# Design review: a helical minibinder for ribosomal protein uL10

The target is large ribosomal subunit protein uL10 from Campylobacter jejuni subsp. jejuni serotype O:2. Its binding site lies mostly on helices toward the C-terminus, where hydrophobic side chains are flanked by charged ones. The 80-residue binder meets this surface with two helices.

Target sequence: MTRSEKVEIIAKLEEGFKASEAIVVCNYRGLSTKKLEELRNNARENNVKVQIVKNTLANIALNNSGKTGLVLKDTNIYLWGEDQLSVSKVAAKFEENNDKFEIKTAHIEGEVADVAKVKALAKMPSRNELLAMLLQVWNAPITNFTIGLNALKNKKESE

Starting binder: SMLELLDKHIAIEERLERMFEAQTRLIRKQLRKIAAAPEPSEKDERILDRQLIKLWLIMVQMAAHRKEAIRELMEEEARQ

All structures here are computed, so every effect on binding is a prediction and not a measurement. Each mutant is compared with the parent sequence, the best design up to that point.

## 1. Ile53Val

Ile53, on the binder's second helix, rests against target Leu85 and Met124. With Ile53Val, the binder is predicted to hold the target about as tightly as the parent sequence. Valine reaches both residues, suggesting that isoleucine's extra carbon adds little.

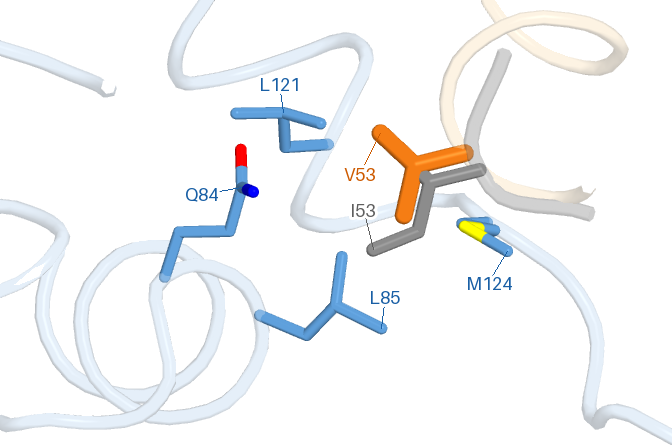
Ile53Val is shown with the old side chain in gray, the new one in orange and target Gln84, Leu85, Leu121 and Met124 in blue. These views use one predicted model apiece and draw its polar contacts as dashes; the text counts only contacts that most of the models share.

## 2. Glu13Ser

Glu13Ser shortens a first-helix side chain lying against target Phe145 and Thr146. Predicted affinity is maintained. Serine trades that packing for a hydrogen bond to Thr146, which may compensate.

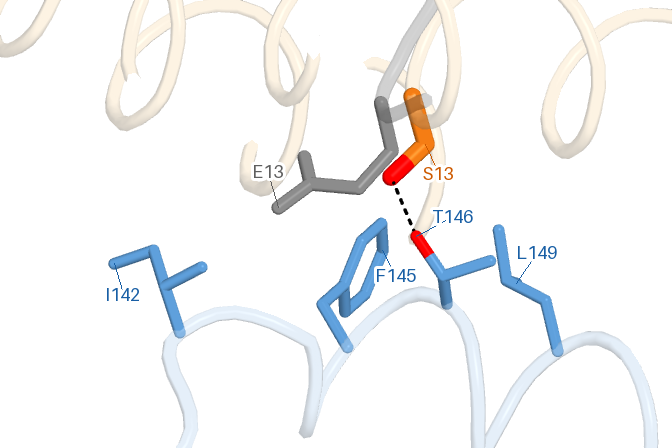
Glu13Ser is shown with target Ile142, Phe145, Thr146 and Leu149.

## 3. Trp56Leu

Binder Trp56, on the second helix, hydrogen-bonds to the backbone of target Ala120 and nestles against Lys123, Met124, Pro125 and Leu130. Trp56Leu is computed to be strongly destabilizing for binding. The mutant cannot be placed reliably on the target. Leucine lacks both the broad indole ring and its NH donor, and either loss could matter.

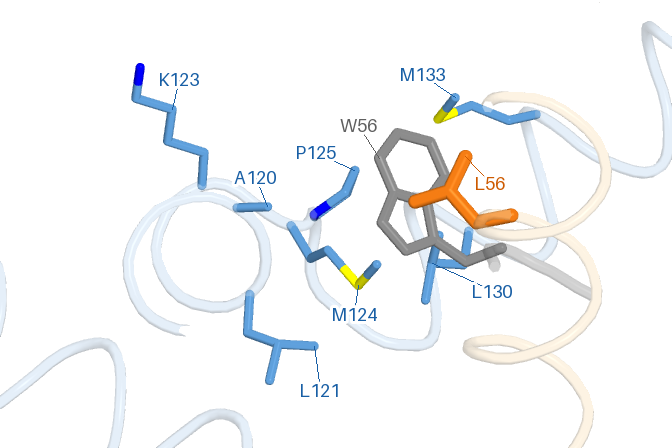
Trp56Leu is shown with target Ala120, Lys123, Met124, Pro125 and Leu130.

## 4. Leu52Arg

One turn away, binder Leu52 contacts target Arg127 and Leu130. With Leu52Arg, the binder is expected to bind less avidly. Arginine keeps both contacts and adds target Met124, but binder Trp56 loses target Leu130 and binder Ile27 loses target Leu134. A positive charge beside Arg127 probably suits this largely nonpolar patch poorly.

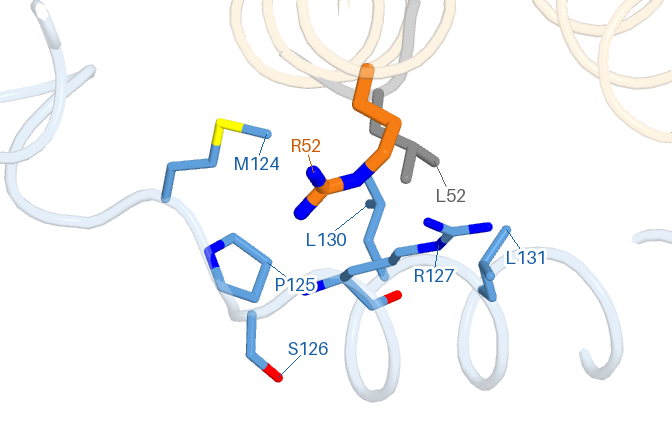
Leu52Arg is shown with target Met124, Arg127, Leu130 and Leu131.

## 5. Leu73Trp

Late in the second helix, binder Leu73 only grazes target Leu149. Incorporating Leu73Trp is not predicted to alter affinity appreciably. The ring reaches target Leu152, and binder Leu57 picks up target Lys117, but the added packing apparently counts for little.

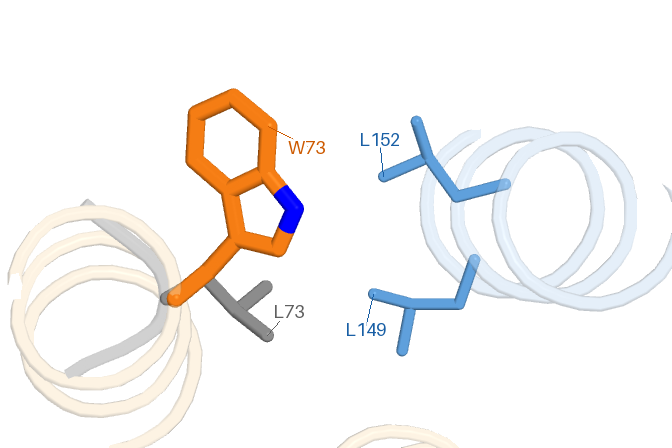
Leu73Trp is shown with target Leu149 and Leu152.

## 6. Leu6Gln

Early in the first helix, binder Leu6 leans on target Leu152 and Lys153. The Leu6Gln mutant is modeled to be about as good a binder as the parent sequence. Glutamine keeps both neighbors, so this position seems to tolerate polarity.

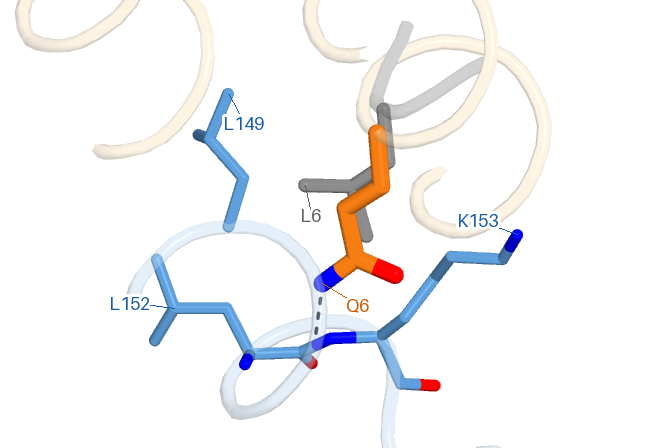
Leu6Gln is shown with target Leu149, Leu152 and Lys153.

## 7. Ala69Phe

Ala69Phe enlarges a second-helix residue that touches target Phe145. The resulting binder is predicted to be about as tight as the parent sequence. Phenylalanine adds target Leu149, while binder Ile70 loses Phe145 and binder Met62 and Arg66 lose their contacts with target Ile142. Gains and losses may cancel.

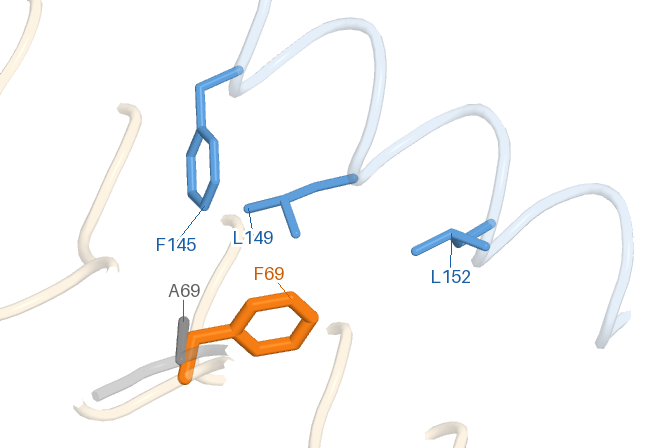
Ala69Phe is shown with target Phe145, Leu149 and Leu152.

## 8. Glu17Asp

On the first helix, binder Glu17 touches target Thr143 and hydrogen-bonds to Thr146. Computed affinity holds steady with Glu17Asp. The shorter acid gives up Thr143 but keeps the hydrogen bond, possibly the more useful interaction.

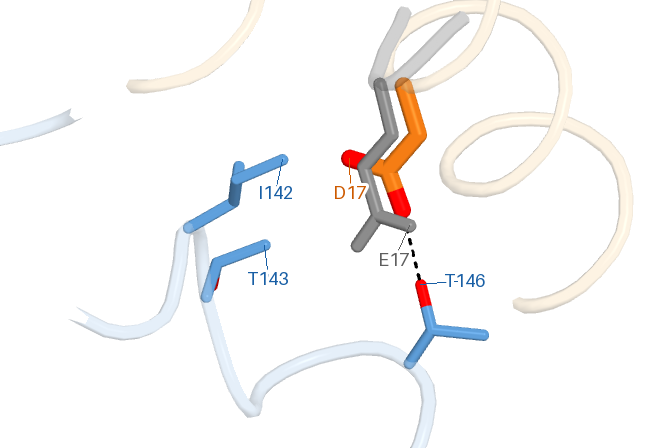
Glu17Asp is shown with target Ile142, Thr143 and Thr146.

## 9. Thr24Asn

Farther along that helix, binder Thr24 sits against target Leu134. Thr24Asn is predicted to be neutral for binding. Asparagine leaves Leu134 to lie against target Trp138 and hydrogen-bond with it, apparently an even exchange.

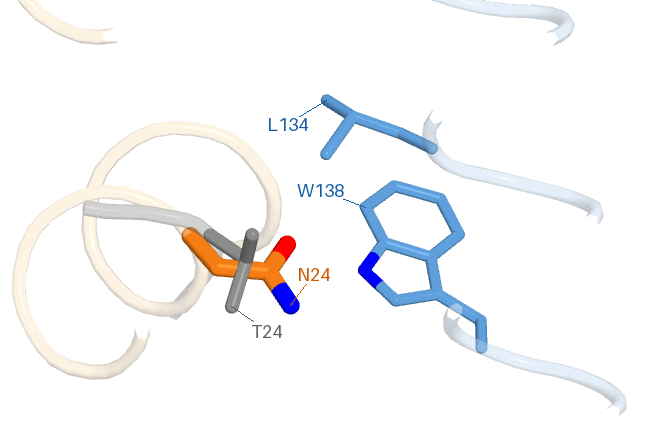
Thr24Asn is shown with target Leu134 and Trp138.

## 10. Ile10Met

Binder Ile10, on the first helix, fits against target Leu149, Asn150 and Lys153. With Ile10Met, the binder is expected to bind much as before. Flexible methionine covers the same residues, which may explain the tolerance despite some lost packing elsewhere.

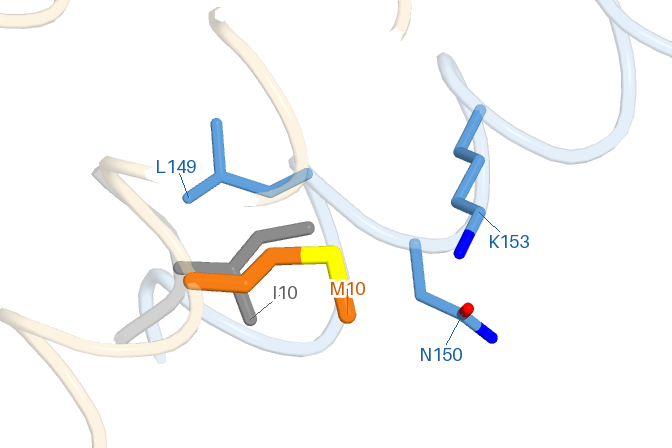
Ile10Met is shown with target Leu149, Asn150 and Lys153.

## 11. Phe20Trp

In the middle of the first helix, binder Phe20 meets target Ile142. Incorporating Phe20Trp leaves predicted affinity essentially unchanged. The larger ring also reaches target Val137, but phenylalanine seems to supply enough nonpolar surface already.

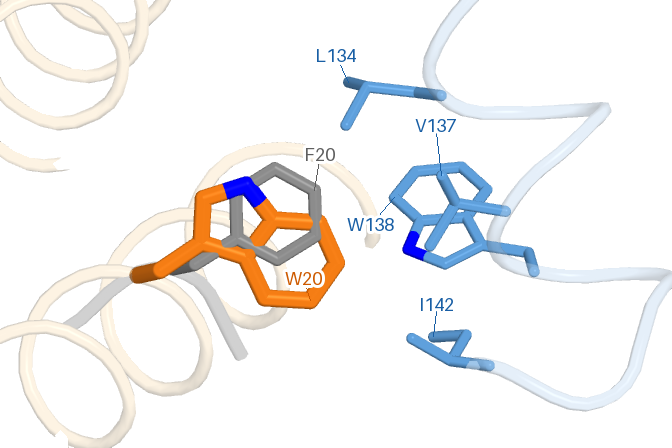
Phe20Trp is shown with target Leu134, Val137, Trp138 and Ile142.

## 12. Phe20Tyr

Phe20Tyr adds a hydroxyl to the same ring beside target Ile142. This mutant is modeled to bind about as well as the parent sequence. Tyrosine retains the contact and gains no hydrogen bond to the target, consistent with any of these aromatic rings serving here.

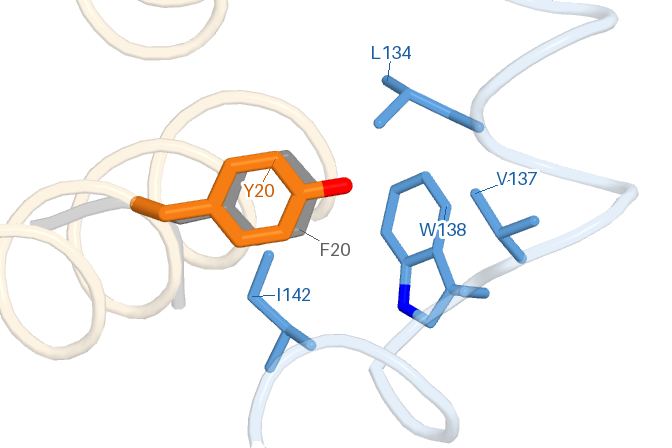
Phe20Tyr is shown with target Leu134, Val137, Trp138 and Ile142.

## 13. Arg66Glu

Binder Arg66, on the second helix, hydrogen-bonds to the backbone of target Ile142 and lies against Phe145. Arg66Glu reverses its charge, and the resulting binder is predicted to be tighter than the parent sequence, which is still the starting design.

Glutamate keeps the Phe145 contact without the hydrogen bond. Several neutral mutants also lose that bond, so it appears dispensable. The contacts do not explain the gain, though a negative charge may better complement the target's lysine-rich C-terminal region. Arg66Glu is carried forward.

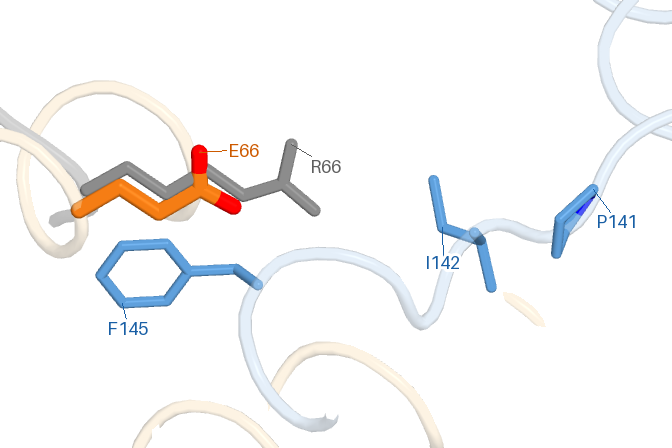
Arg66Glu is shown with target Pro141, Ile142 and Phe145.

## 14. Glu68Gln

Glu68Gln removes the charge from a second-helix residue that has no persistent contact with the target. Predicted affinity stays level with the new parent sequence. Glutamine finds no lasting partner either, as suits a position outside the interface.

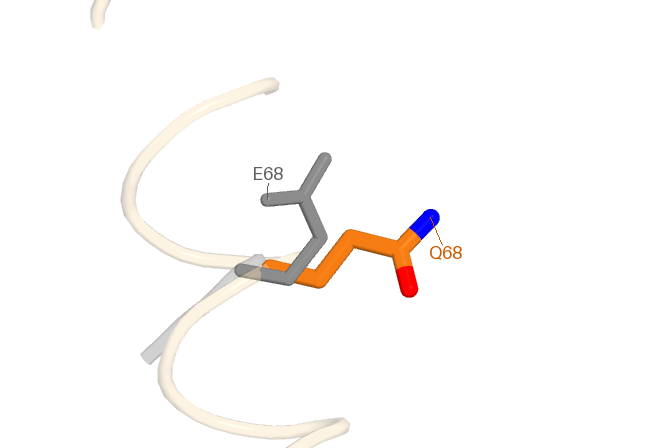
Glu68Gln is shown with no target residue near enough to draw.

## 15. Leu55Val

Next to the binder's Trp56, Leu55 presses on target Leu134. Leu55Val is computed to be stabilizing for binding. Valine keeps that contact while the surroundings rearrange: binder Phe20 gains target Leu134, binder Ile27 moves from Leu134 to target Trp138, and binder Leu52 gains target Leu131. The smaller side chain may let both helices settle more snugly. Leu55Val joins Arg66Glu in the parent sequence.

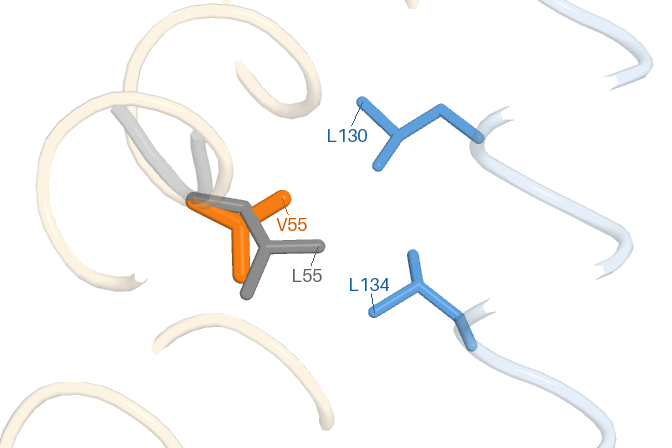
Leu55Val is shown with target Leu130 and Leu134.

## 16. Arg50Ile

Binder Arg50, on the second helix, forms salt bridges with target Glu21 and Glu109. With Arg50Ile, the binder is expected to bind about as avidly as before. Isoleucine merely brushes those residues and target Gln84. The bridges may contribute little once the cost of shedding water from their charges is paid.

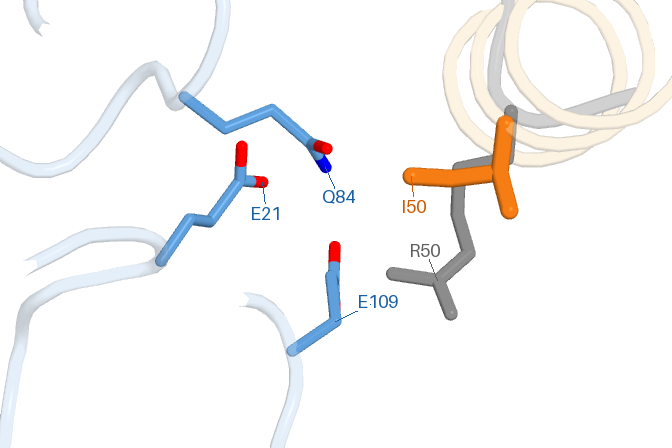
Arg50Ile is shown with target Glu21, Gln84 and Glu109.

## 17. Leu6Met

Binder Leu6 still lies against target Leu152 and Lys153. Incorporating Leu6Met has little effect on predicted affinity. Methionine preserves both contacts, as glutamine does, suggesting that reach matters more here than exact chemistry.

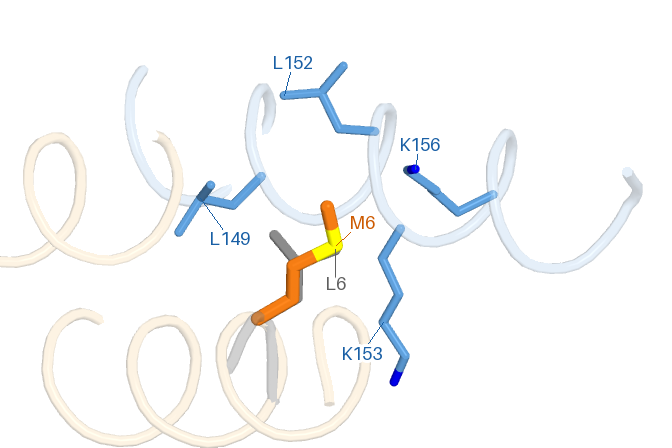
Leu6Met is shown with target Leu149, Leu152, Lys153 and Lys156.

## 18. Met2Asp

At the start of the first helix, binder Met2 touches target Lys156. The Met2Asp mutant is modeled to be as good a binder as the parent sequence. Aspartate keeps the contact and adds a salt bridge to that lysine, perhaps too exposed to help.

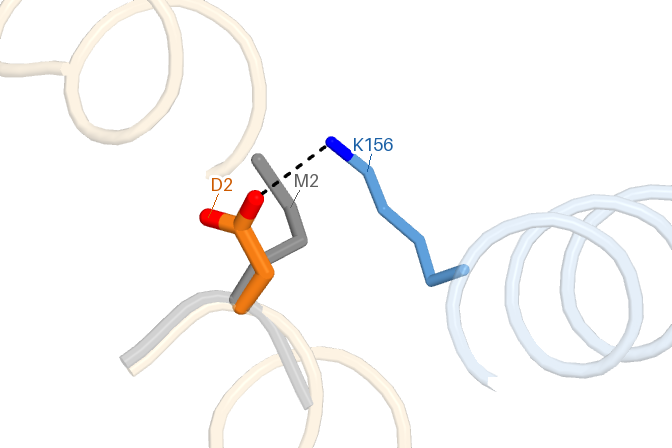
Met2Asp is shown with target Lys156.

## 19. Thr24Ser

In the current parent sequence, binder Thr24 rests on target Trp138. Thr24Ser removes a methyl group, and the resulting binder is predicted to be tighter. Serine stays against Trp138 and adds a hydrogen bond to it, although binder Glu17 loses target Thr143 and binder Phe20 loses target Ile142.

Asparagine also bonds to Trp138, with no predicted gain in the starting design, so the bond alone is an incomplete explanation. Serine's small size or the repacked surroundings may matter too. Thr24Ser is kept.

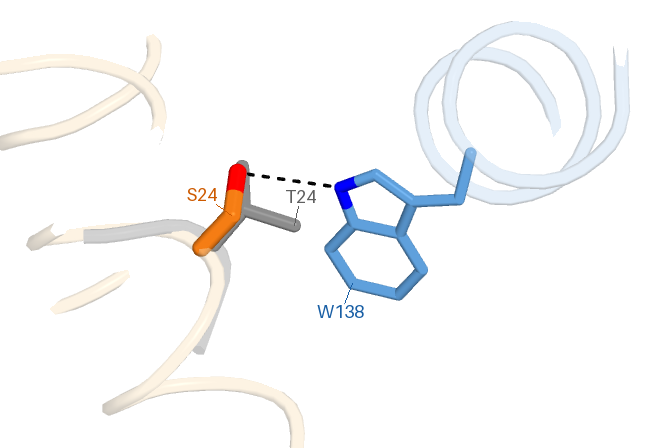
Thr24Ser is shown with target Trp138.

## The best design and what the target favors

The best design carries Thr24Ser/Leu55Val/Arg66Glu. It is predicted to bind far better than the start, with a confidently modeled interface.

Final binder: SMLELLDKHIAIEERLERMFEAQSRLIRKQLRKIAAAPEPSEKDERILDRQLIKVWLIMVQMAAHEKEAIRELMEEEARQ

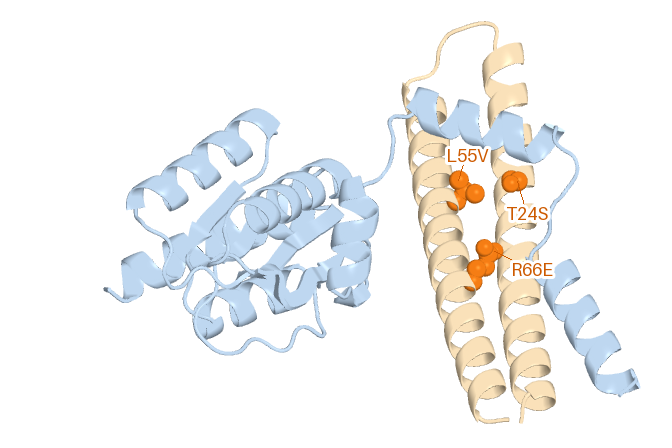
The final complex shows the target in pale blue and the binder in pale orange, with side chains that differ from the start as orange spheres.

The predictions favor tryptophan at binder position 56, bonded to the backbone of target Ala120, and nonpolar leucine at 52, against target Leu130 and Leu131. They prefer compact residues nearby: valine at 55 against target Leu134, and serine at 24 bonded to target Trp138. At binder position 66, beside target Phe145, glutamate is favored over arginine.

Supporting binder positions accept isoleucine or methionine at 10, either acid at 17, an aromatic ring at 20, and isoleucine or valine at 53. Binder Asp7 pairs with target Lys153, and binder Glu45 and Asp49 with target Arg127, though no mutant tests these salt bridges.

The predictions argue against leucine at 56 above all, and against arginine at 52. Larger side chains at 20, 69 or 73 and an extra salt bridge at 2 bring no computed benefit, so a close fit around the central hydrophobic patch looks more valuable than simply adding contacts.